Side-chain replacements in a nanobody designed against a DUF503 protein

The target was a DUF503 domain-containing protein from Bacillota.

Target sequence: MITAICNIEIYIYESNSLKDKRKVIKSLMNRIRERYNVSVSETDYNEKWNRAVISVAHVSNSRVLGEQIIDKVIDFIEKDGRVEITNTERMTY

Starting nanobody, numbered sequentially along the chain: QVQLQESGGGLVQAGGSLRLSCAASGNSFSTDIYGWYRQAPGKEREFVAAINPRGITRYADSVKGRFTISRDNAKNTVYLQMNSLKPEDTAVYYCASFRTSYWGQGTQVTVSS

Computed backbone of the complex, before any changes:
């Protein structure tokens, strides 16, 4: 059993308030859940109006599949255009 | 800690151009994301443009094709080249550091018809 995890730090371009940030983050996470077999949650900077950490987890028997799904999620976030990724931290268990 | 100083605003006729500058001080200019925001009287502040450390840029739909954001790491300065200006572009323009969440004091841009 392989658990692939990535902590993705982002900044939100068009946010002026915590309410604005939460709308973008909720939308982004819902779109990720709809497209990829992952667990996704906001795990840091929850009270910041312009940044967040989104954590993504995938469980399978394949390290390669886990890495590929994380790569696809990162690519999806980059193509979304509302946010800038500033750091990714990968872990495998 | 970062300090931001905007300059280059003024009065310009519609169709004209202005170049805004934002001088940043601090140790982390080359690793930060900078943006321009604007606020017209009685309206909410809105995003205009941003540039990341790698030089990748983003623009609000209302300014795409007319405005260009750039950065000069040697001078710790961010620029906003504004072309084909419209009266609707009239606002106070603020430079922002994303890492610190700080705004500058703003520079007034007024576009007359």
């Amino acid at each position: 059993m392989i658990t692939a995890i990535c902590n993705i730090e982002i900044y939100i371009y068009e946010s002026n308030s915590l309410k604005d940030k939460r709308k973008v983050i909720k939308s982004l996470m819902n779109r990720i859940r709809e497209r990829y077999n992952v667990s996704v949650s906001e795990t840091d900077y929850n009270e910041k109006w312009n940044r967040a950490v989104i954590s993504v987890a995938h469980v399978s028997n394949s390290r390669v599949l886990g890495e590929q799904i994380i790569d696809k999620v990162i690519d999806f976030i980059e193509k979304d255009g509302r946010v800038e990724i500033t750091n990714t931290e990968r872990m495998t268990y | 800690q970062v300090q931001l100083q905007e300059s280059g605003g003024g009065l310009v006729q519609a169709g004209g151009s202005l170049r805004l500058s934002c001088a940043a001080s601090g140790n982390s200019f080359s690793t930060d994301i900078y943006g321009w925001y604007r606020q017209a009287p009685g309206k909410e502040r809105e995003f205009v443009a941003a540039i990341n450390p790698r030089g990748i840029t983003r623009y609000a739909d209302s300014v795409k094709g007319r405005f260009t954001i750039s950065r000069d790491n040697a001078k710790n300065t961010v620029y906003l080249q504004m072309n084909s200006l419209k009266p609707e572009d009239t606002a106070v323009y603020y430079c922002a550091s994303f890492r610190t969440s700080y705004w500058g004091q703003g520079t007034q841009v007024t576009v007359s018809s």

Nothing was tested at the bench; all structures and effects on binding were predicted by a model.

The first candidate changed the nanobody's arginine 58 to lysine in CDR2 and serine 101 to glycine in CDR3. Neither original residue had assignable contacts, because the starting design could not be placed reliably on the target. The candidate was about level by the score, and the starting design remained the incumbent. Lys58 lay against the target's Tyr13 and hydrogen-bonded to its Gly81 backbone, while Gly101 only grazed its Trp49 and Asn50. These contacts brought no evident advantage.

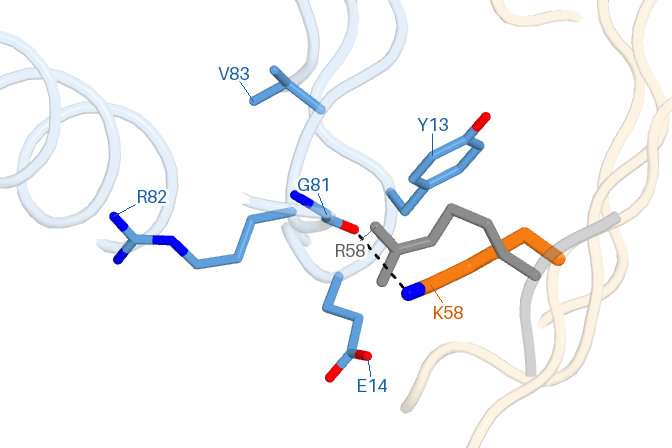
Arginine 58 to lysine near target Tyr13 and Gly81, with the old side chain gray, the new one orange and target residues blue. Here and below, any dashes link polar atoms that lie close in one sampled model; the discussion ignores those that don't recur across predictions.

Again from the starting design, isoleucine 33 in CDR1 was changed to alanine and arginine 99 in CDR3 to lysine. This candidate came out far ahead in the prediction and became the incumbent. Ala33 rested against the target's Glu84, and the backbone of Lys99 hydrogen-bonded to the target's Arg51. A smaller residue at 33 may have let the nanobody approach the strand carrying Glu84, although the two replacements could not be credited separately.

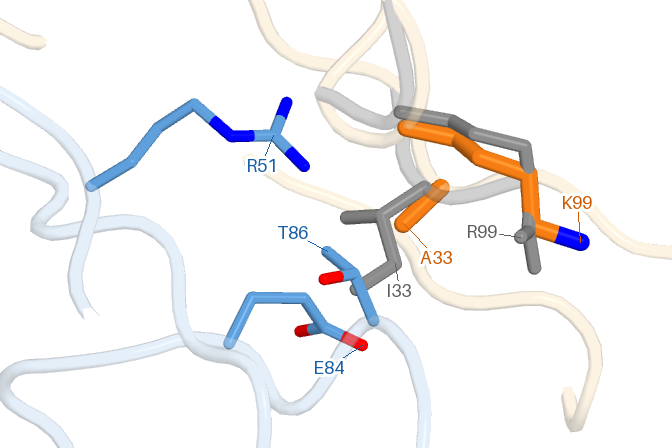
Isoleucine 33 to alanine and arginine 99 to lysine near target Arg51 and Glu84, with the old binder superimposed on the new pose.

Next came alanine 50 to glutamine in CDR2 and serine 101 to aspartate. Ala50 had touched the target's Tyr13, and Ser101 had hydrogen-bonded to its Arg51. The pair underperformed badly in silico, leaving no dependable model of the complex. One possible explanation was that glutamine needed more room beside Tyr13 than alanine's methyl group had occupied.

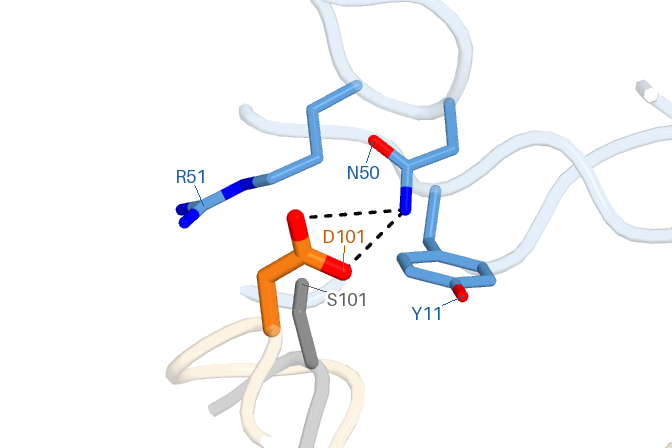
Serine 101 to aspartate near target Asn50 and Arg51.

Arginine 58 to lysine was then combined with lysine 99 to tyrosine. Arg58 had lain against the target's Tyr13 and Gly81, and Lys99 had bonded through its backbone to the target's Arg51. The candidate was far inferior by the score, and its placement was uncertain. A rigid ring may have fitted poorly where a flexible lysine had been, but the shorter side chain at 58 could also have contributed.

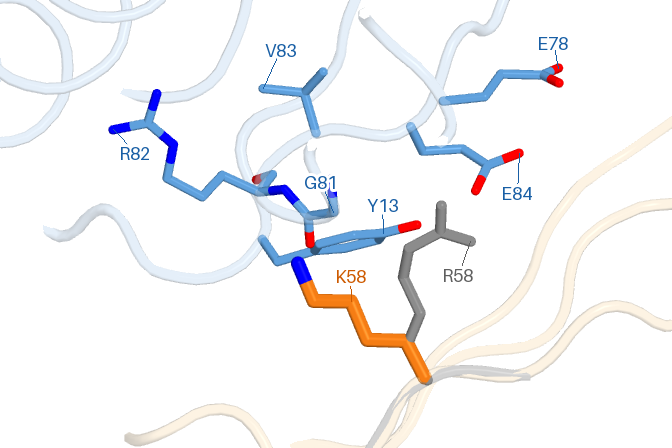
Arginine 58 to lysine near target Tyr13 and Gly81, with the variant superimposed on the earlier pose.

Two CDR3 replacements followed, phenylalanine 98 to leucine and serine 101 to glutamate. Phe98 had contacted the target's Tyr11, Tyr13 and Glu84, and Ser101 its Arg51. The prediction showed a near tie, so the incumbent stayed. Leu98 kept both tyrosine contacts and bonded through its backbone to Arg51, while Glu101 formed a salt bridge with Arg51 and a hydrogen bond to the target's Asn50. The nanobody's framework Tyr37 also bonded to Tyr11. These polar gains perhaps only offset the loss of the ring.

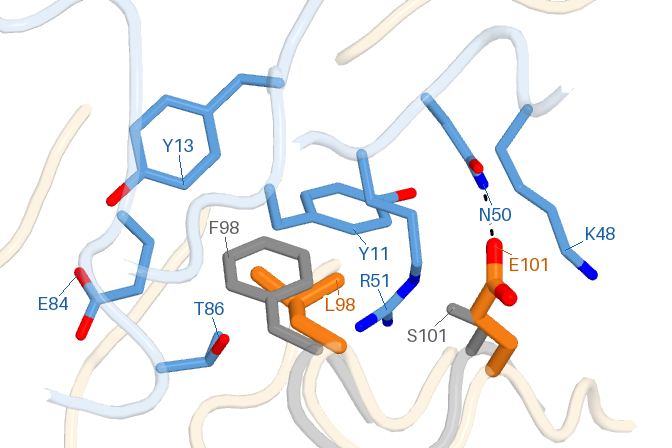
Phenylalanine 98 to leucine and serine 101 to glutamate near target Tyr11, Tyr13 and Arg51.

Another candidate changed arginine 54 to asparagine in CDR2 and phenylalanine 98 to isoleucine. Arg54 had formed a salt bridge with the target's helical Glu78, and Phe98 had met its Tyr11, Tyr13 and Glu84. The candidate roughly matched the incumbent in silico and was not kept. Asn54 had no lasting partner, while Ile98 retained both tyrosines and took over the backbone bond to the target's Arg51 from Lys99. The nanobody's Tyr37, Asn52 and Arg58 gained contacts, which may have compensated for the missing salt bridge.

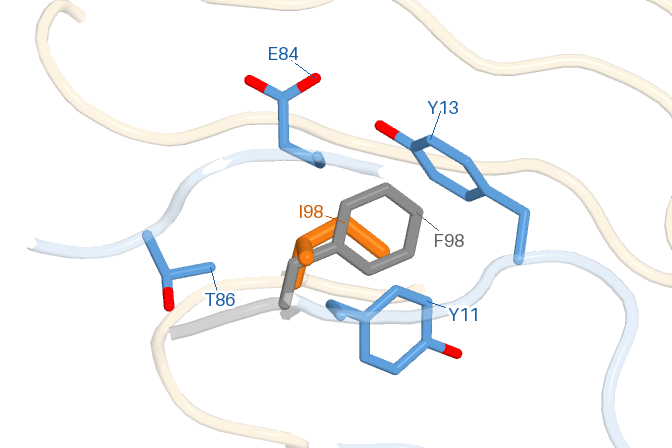
Phenylalanine 98 to isoleucine near target Tyr11, Tyr13 and Glu84.

Asparagine 52 in CDR2, which only brushed the target's Glu84, was changed to arginine, and serine 101, bonded to the target's Arg51, to valine. This pair came out behind in the prediction. Arg52 formed a salt bridge with Glu84 and reached the target's Glu78 backbone, and Val101 leaned on its Tyr11 and Arg51. However, the nanobody's Arg54 lost its bridge to Glu78, and its Lys99 lost the bond to Arg51. Two nearby arginines may have competed around the same acidic patch.

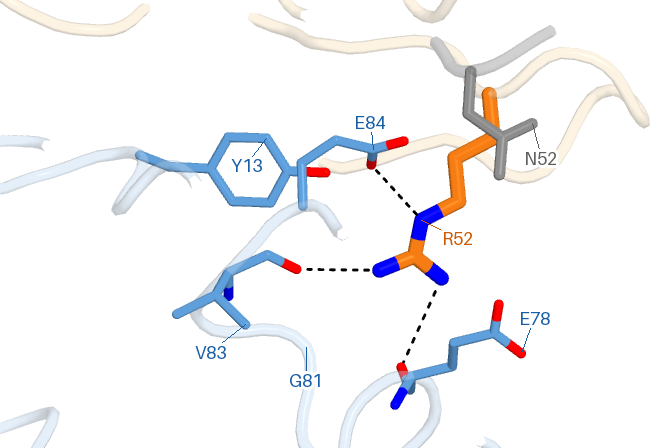
Asparagine 52 to arginine near target Glu78 and Glu84.

The next replacements were phenylalanine 98 to tyrosine and serine 101 to alanine. The ring had touched the target's Tyr11, Tyr13 and Glu84, and the serine its Arg51. The candidate was superior by the score and became the incumbent. Tyr98 kept the same partners, Ala101 settled against Tyr11, and the nanobody's Glu44 lost a hydrogen bond to the target's Asn16. Tyrosine's hydroxyl might have suited this partly polar surface, but the contacts did not clearly explain the gain.

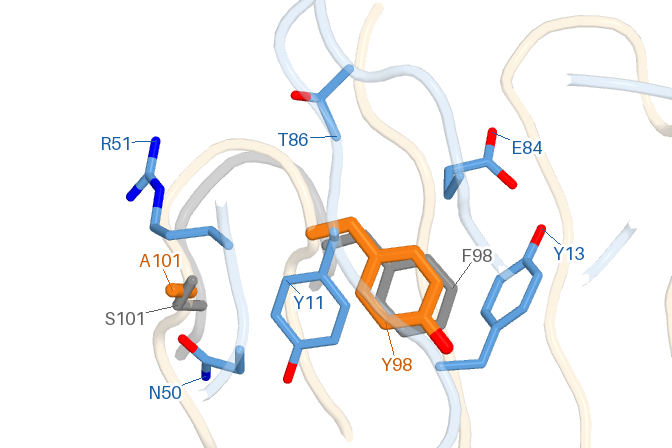
Phenylalanine 98 to tyrosine and serine 101 to alanine near target Tyr11, Tyr13 and Arg51.

On this background, asparagine 52 was changed to lysine and arginine 54 to isoleucine. Asn52 had been at the fringe of the target's Glu84, and Arg54 had paired with its Glu78. The candidate outperformed the incumbent in silico and succeeded it. In a shifted pose, Lys52 formed a salt bridge with Glu84 and hydrogen-bonded to the backbone of the target's Glu78, Asp80 and Val83. Its compact ammonium group probably suited this cluster of carbonyl oxygens between helix and strand.

Ile54 made only glancing contact, but the nanobody's Ile56 now met the target's Lys79, and its Lys99 gained a salt bridge to Glu84 and a bond to the target's Ile85 backbone. Some contacts of the nanobody's Tyr37, Arg45 and Arg58 were lost in exchange.

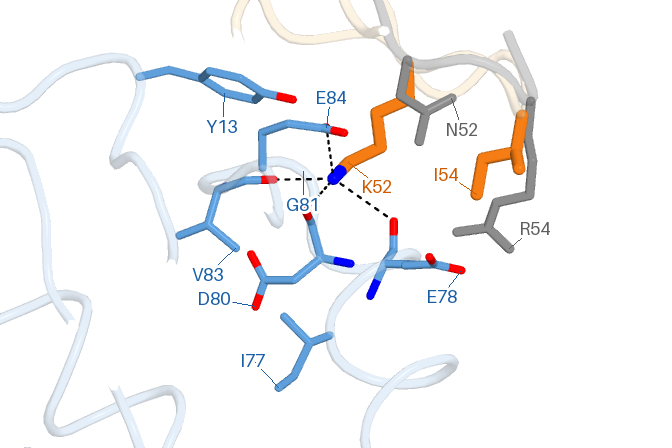
Asparagine 52 to lysine and arginine 54 to isoleucine near target Glu78, Asp80, Val83 and Glu84, with the old binder superimposed on the new pose.

Lysine 99 to methionine was then tried with alanine 101 to tyrosine. Lys99 had engaged the target's Glu84 and Ile85, whereas Ala101 no longer had a regular partner. The candidate fell far behind in the prediction. Met99 merely touched the target's Thr86, although Tyr101 hydrogen-bonded to its Glu9, Arg51 and Thr86 and lay against its Tyr11. Methionine resembles lysine in shape but lacks the charge, and the new peripheral bonds apparently could not make up for that.

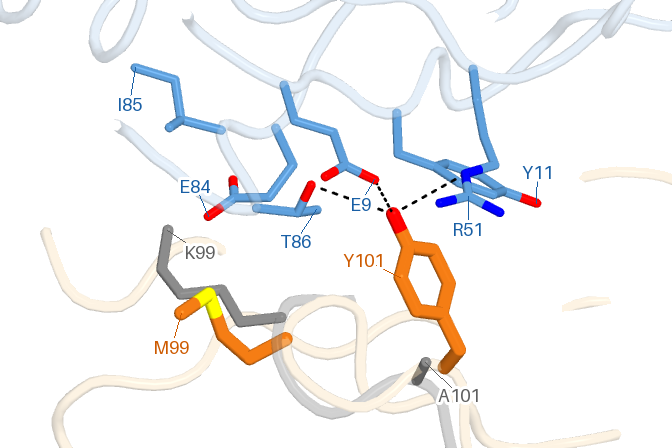
Lysine 99 to methionine and alanine 101 to tyrosine near target Glu9, Arg51, Glu84 and Thr86.

Alanine 33, resting on the target's Glu84, was changed to serine, and isoleucine 54, skimming its Glu78 and Lys79, to valine. Despite the modest chemical changes, the result was far inferior by the score. Ser33 hydrogen-bonded to Glu84, Val54 had no persistent contact, and the nanobody's Lys52 lost its salt bridge to Glu84. Its Tyr37 also released the target's Tyr13 backbone. The hydroxyl may have diverted the glutamate from a more valuable charged partner.

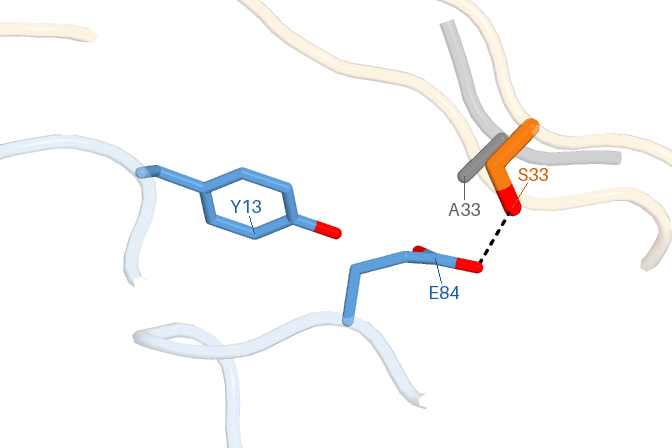
Alanine 33 to serine near target Tyr13 and Glu84.

Alanine 33 to serine was also paired with tyrosine 98 to phenylalanine. Both original residues had touched the target's Glu84, and Tyr98 its Tyr11 and Tyr13 as well. This candidate underperformed heavily in silico. Phe98 kept all those partners, but Ser33 again bonded to Glu84, and the nanobody's Lys52 again lost its salt bridge. The same exchange with a different companion replacement strengthened the case against serine.

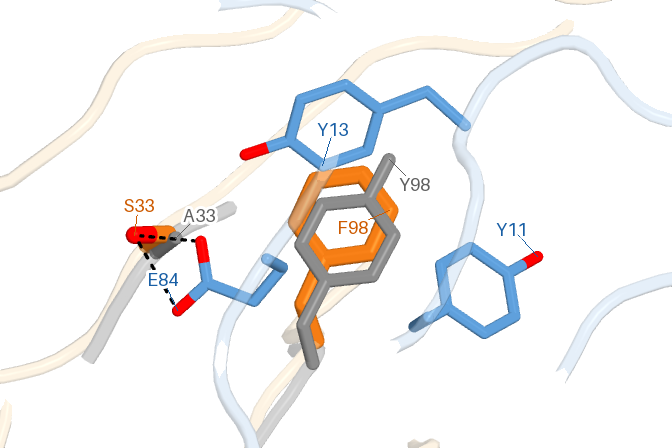
Alanine 33 to serine and tyrosine 98 to phenylalanine near target Tyr11, Tyr13 and Glu84.

The following candidate changed alanine 33 to isoleucine and tyrosine 98 to phenylalanine, again altering two neighbors of the target's Glu84. It came out far behind in the prediction. Ile33 still touched Glu84, but the pose moved, Phe98 no longer reached that residue, and the nanobody's Lys52 lost its bonds to the backbone of the target's Glu78 and Asp80. The branched side chain at 33 plausibly acted as a wedge, consistent with its presence in the poorly defined starting complex.

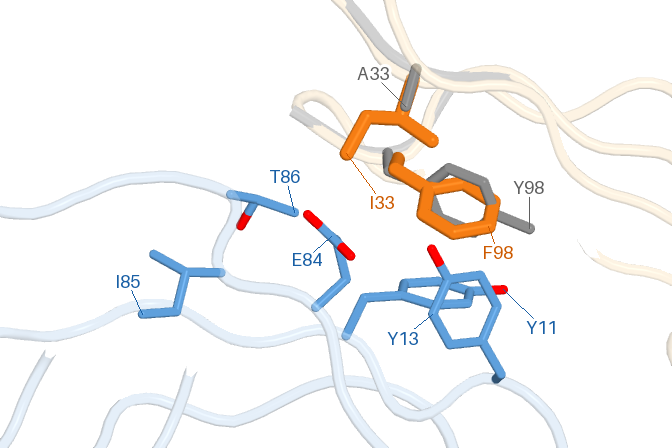
Alanine 33 to isoleucine and tyrosine 98 to phenylalanine near target Tyr13 and Glu84, with the old binder superimposed on the new pose.

Tyrosine 59 to valine in CDR2 was combined with tyrosine 98 to proline. Tyr59 had scarcely reached the target's Glu14, while Tyr98 had contacted its Tyr11, Tyr13 and Glu84. By the score, the pair was inferior by a wide margin. Val59 made no regular contact. Pro98 retained the tyrosine's partners, yet neighboring Lys99 lost both its links, to the target's Glu84 and Ile85, and the nanobody's Arg58 left Tyr13. Proline's constrained backbone may have misdirected the adjacent lysine.

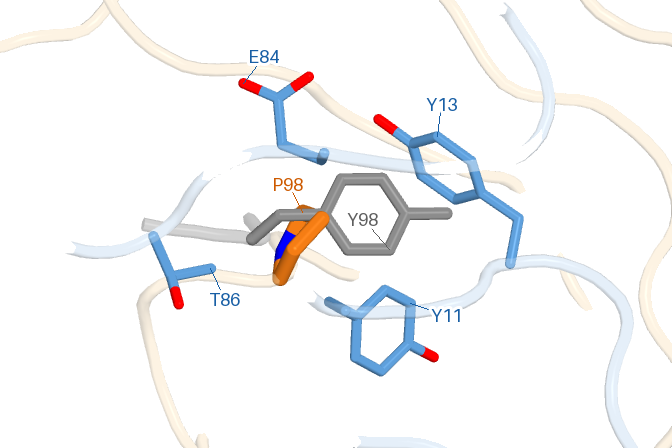
Tyrosine 98 to proline near target Tyr11, Tyr13 and Glu84.

Tyrosine 98 to phenylalanine was next joined by alanine 101 to aspartate. Tyr98 had lain on the target's two tyrosines and Glu84, and Ala101 had been essentially free. The candidate underperformed in silico. Phe98 preserved the ring contacts and Asp101 formed a salt bridge with the target's Arg51, but the nanobody's Lys99 let go of Glu84 and the target's Ile85. The new ion pair may have drawn CDR3 away from a more useful one.

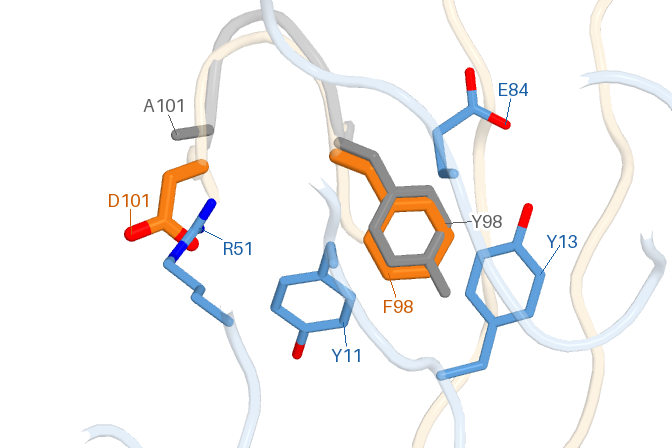
Tyrosine 98 to phenylalanine and alanine 101 to aspartate near target Tyr11, Arg51 and Glu84.

Alanine 33 was then changed to glycine and tyrosine 98 to tryptophan. Both had contacted the target's Glu84, with Tyr98 also meeting its Tyr11 and Tyr13. The prediction put the candidate far behind and gave no trustworthy binding geometry. Glycine might have left a gap and loosened CDR1, or tryptophan might have been too bulky, but the effects could not be separated.

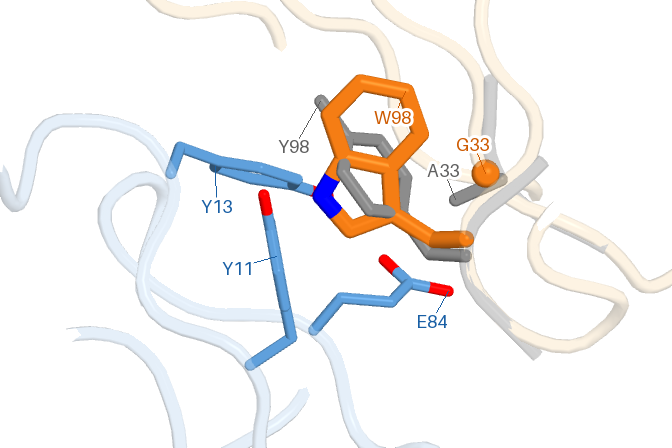
Alanine 33 to glycine and tyrosine 98 to tryptophan near target Tyr11, Tyr13 and Glu84.

Lysine 52 to asparagine was tested with tyrosine 98 to leucine. Lys52 had held the target's Glu84 and the backbone of its Glu78, Asp80 and Val83, and Tyr98 had spanned its Tyr11, Tyr13 and Glu84. The candidate was inferior by the score. Leu98 kept those partners, but Asn52 only grazed Glu84. The pose shifted, restoring earlier contacts of the nanobody's Tyr37 and Arg45 while breaking those of its Ile56 and Lys99. This suggested that Lys52 had helped hold the orientation in which Lys99 could engage.

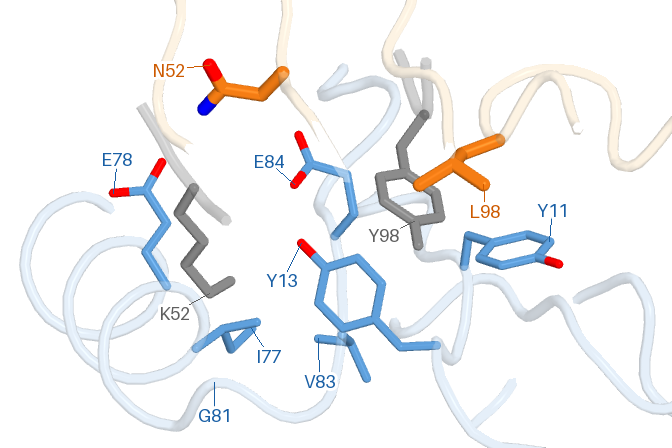
Lysine 52 to asparagine and tyrosine 98 to leucine near target Tyr13, Glu78, Val83 and Glu84.

Another pair changed alanine 50 to isoleucine and arginine 58 to leucine. Both original residues had rested on the target's Tyr13, and Arg58 had also formed a salt bridge with its Glu14. The candidate underperformed severely in silico and could not be positioned with confidence. As with glutamine, a larger residue at 50 may have crowded Tyr13, while leucine at 58 could not pair with Glu14.

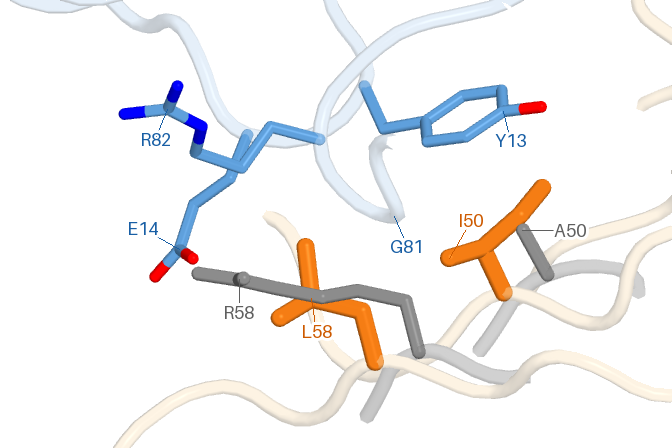
Alanine 50 to isoleucine and arginine 58 to leucine near target Tyr13 and Glu14.

The best design was therefore the incumbent carrying Ala33, Lys52, Ile54, Tyr98, Lys99 and Ala101. It came out far ahead of the start in the prediction, with an interface modelled at moderate confidence.

Final sequence: QVQLQESGGGLVQAGGSLRLSCAASGNSFSTDAYGWYRQAPGKEREFVAAIKPIGITRYADSVKGRFTISRDNAKNTVYLQMNSLKPEDTAVYYCASYKTAYWGQGTQVTVSS

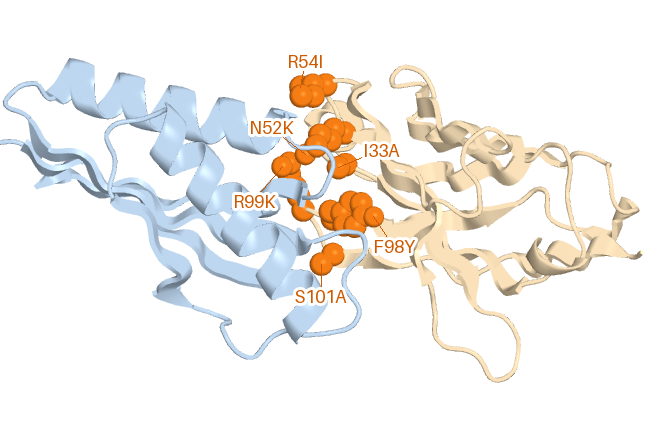
The final complex, with the target pale blue, the nanobody pale orange and side chains differing from the start as orange spheres.

The predictions favored a binder organized around the target's Glu84 and Tyr13. Near Glu84, they favored lysines at nanobody positions 52 and 99, each combining a salt bridge with hydrogen bonding to the target's backbone, and alanine at 33, small and unable to compete for the carboxylate. Around Tyr13, they favored alanine at 50, arginine at 58 to reach the target's Glu14, and tyrosine at 98, which also touched its Tyr11 and Glu84. The nanobody's framework Tyr37 and Phe47 supported this patch, and its Ile56 covered the target's Lys79.

The predictions disfavored candidates with serine, glycine or isoleucine at 33, larger residues at 50, uncharged residues at 99, or proline or tryptophan at 98. Extra bonds from position 101 brought no net gain. Because replacements always came in pairs, each preference remained an inference, but the modelled interface generally fared best when both lysines kept their hold on the target.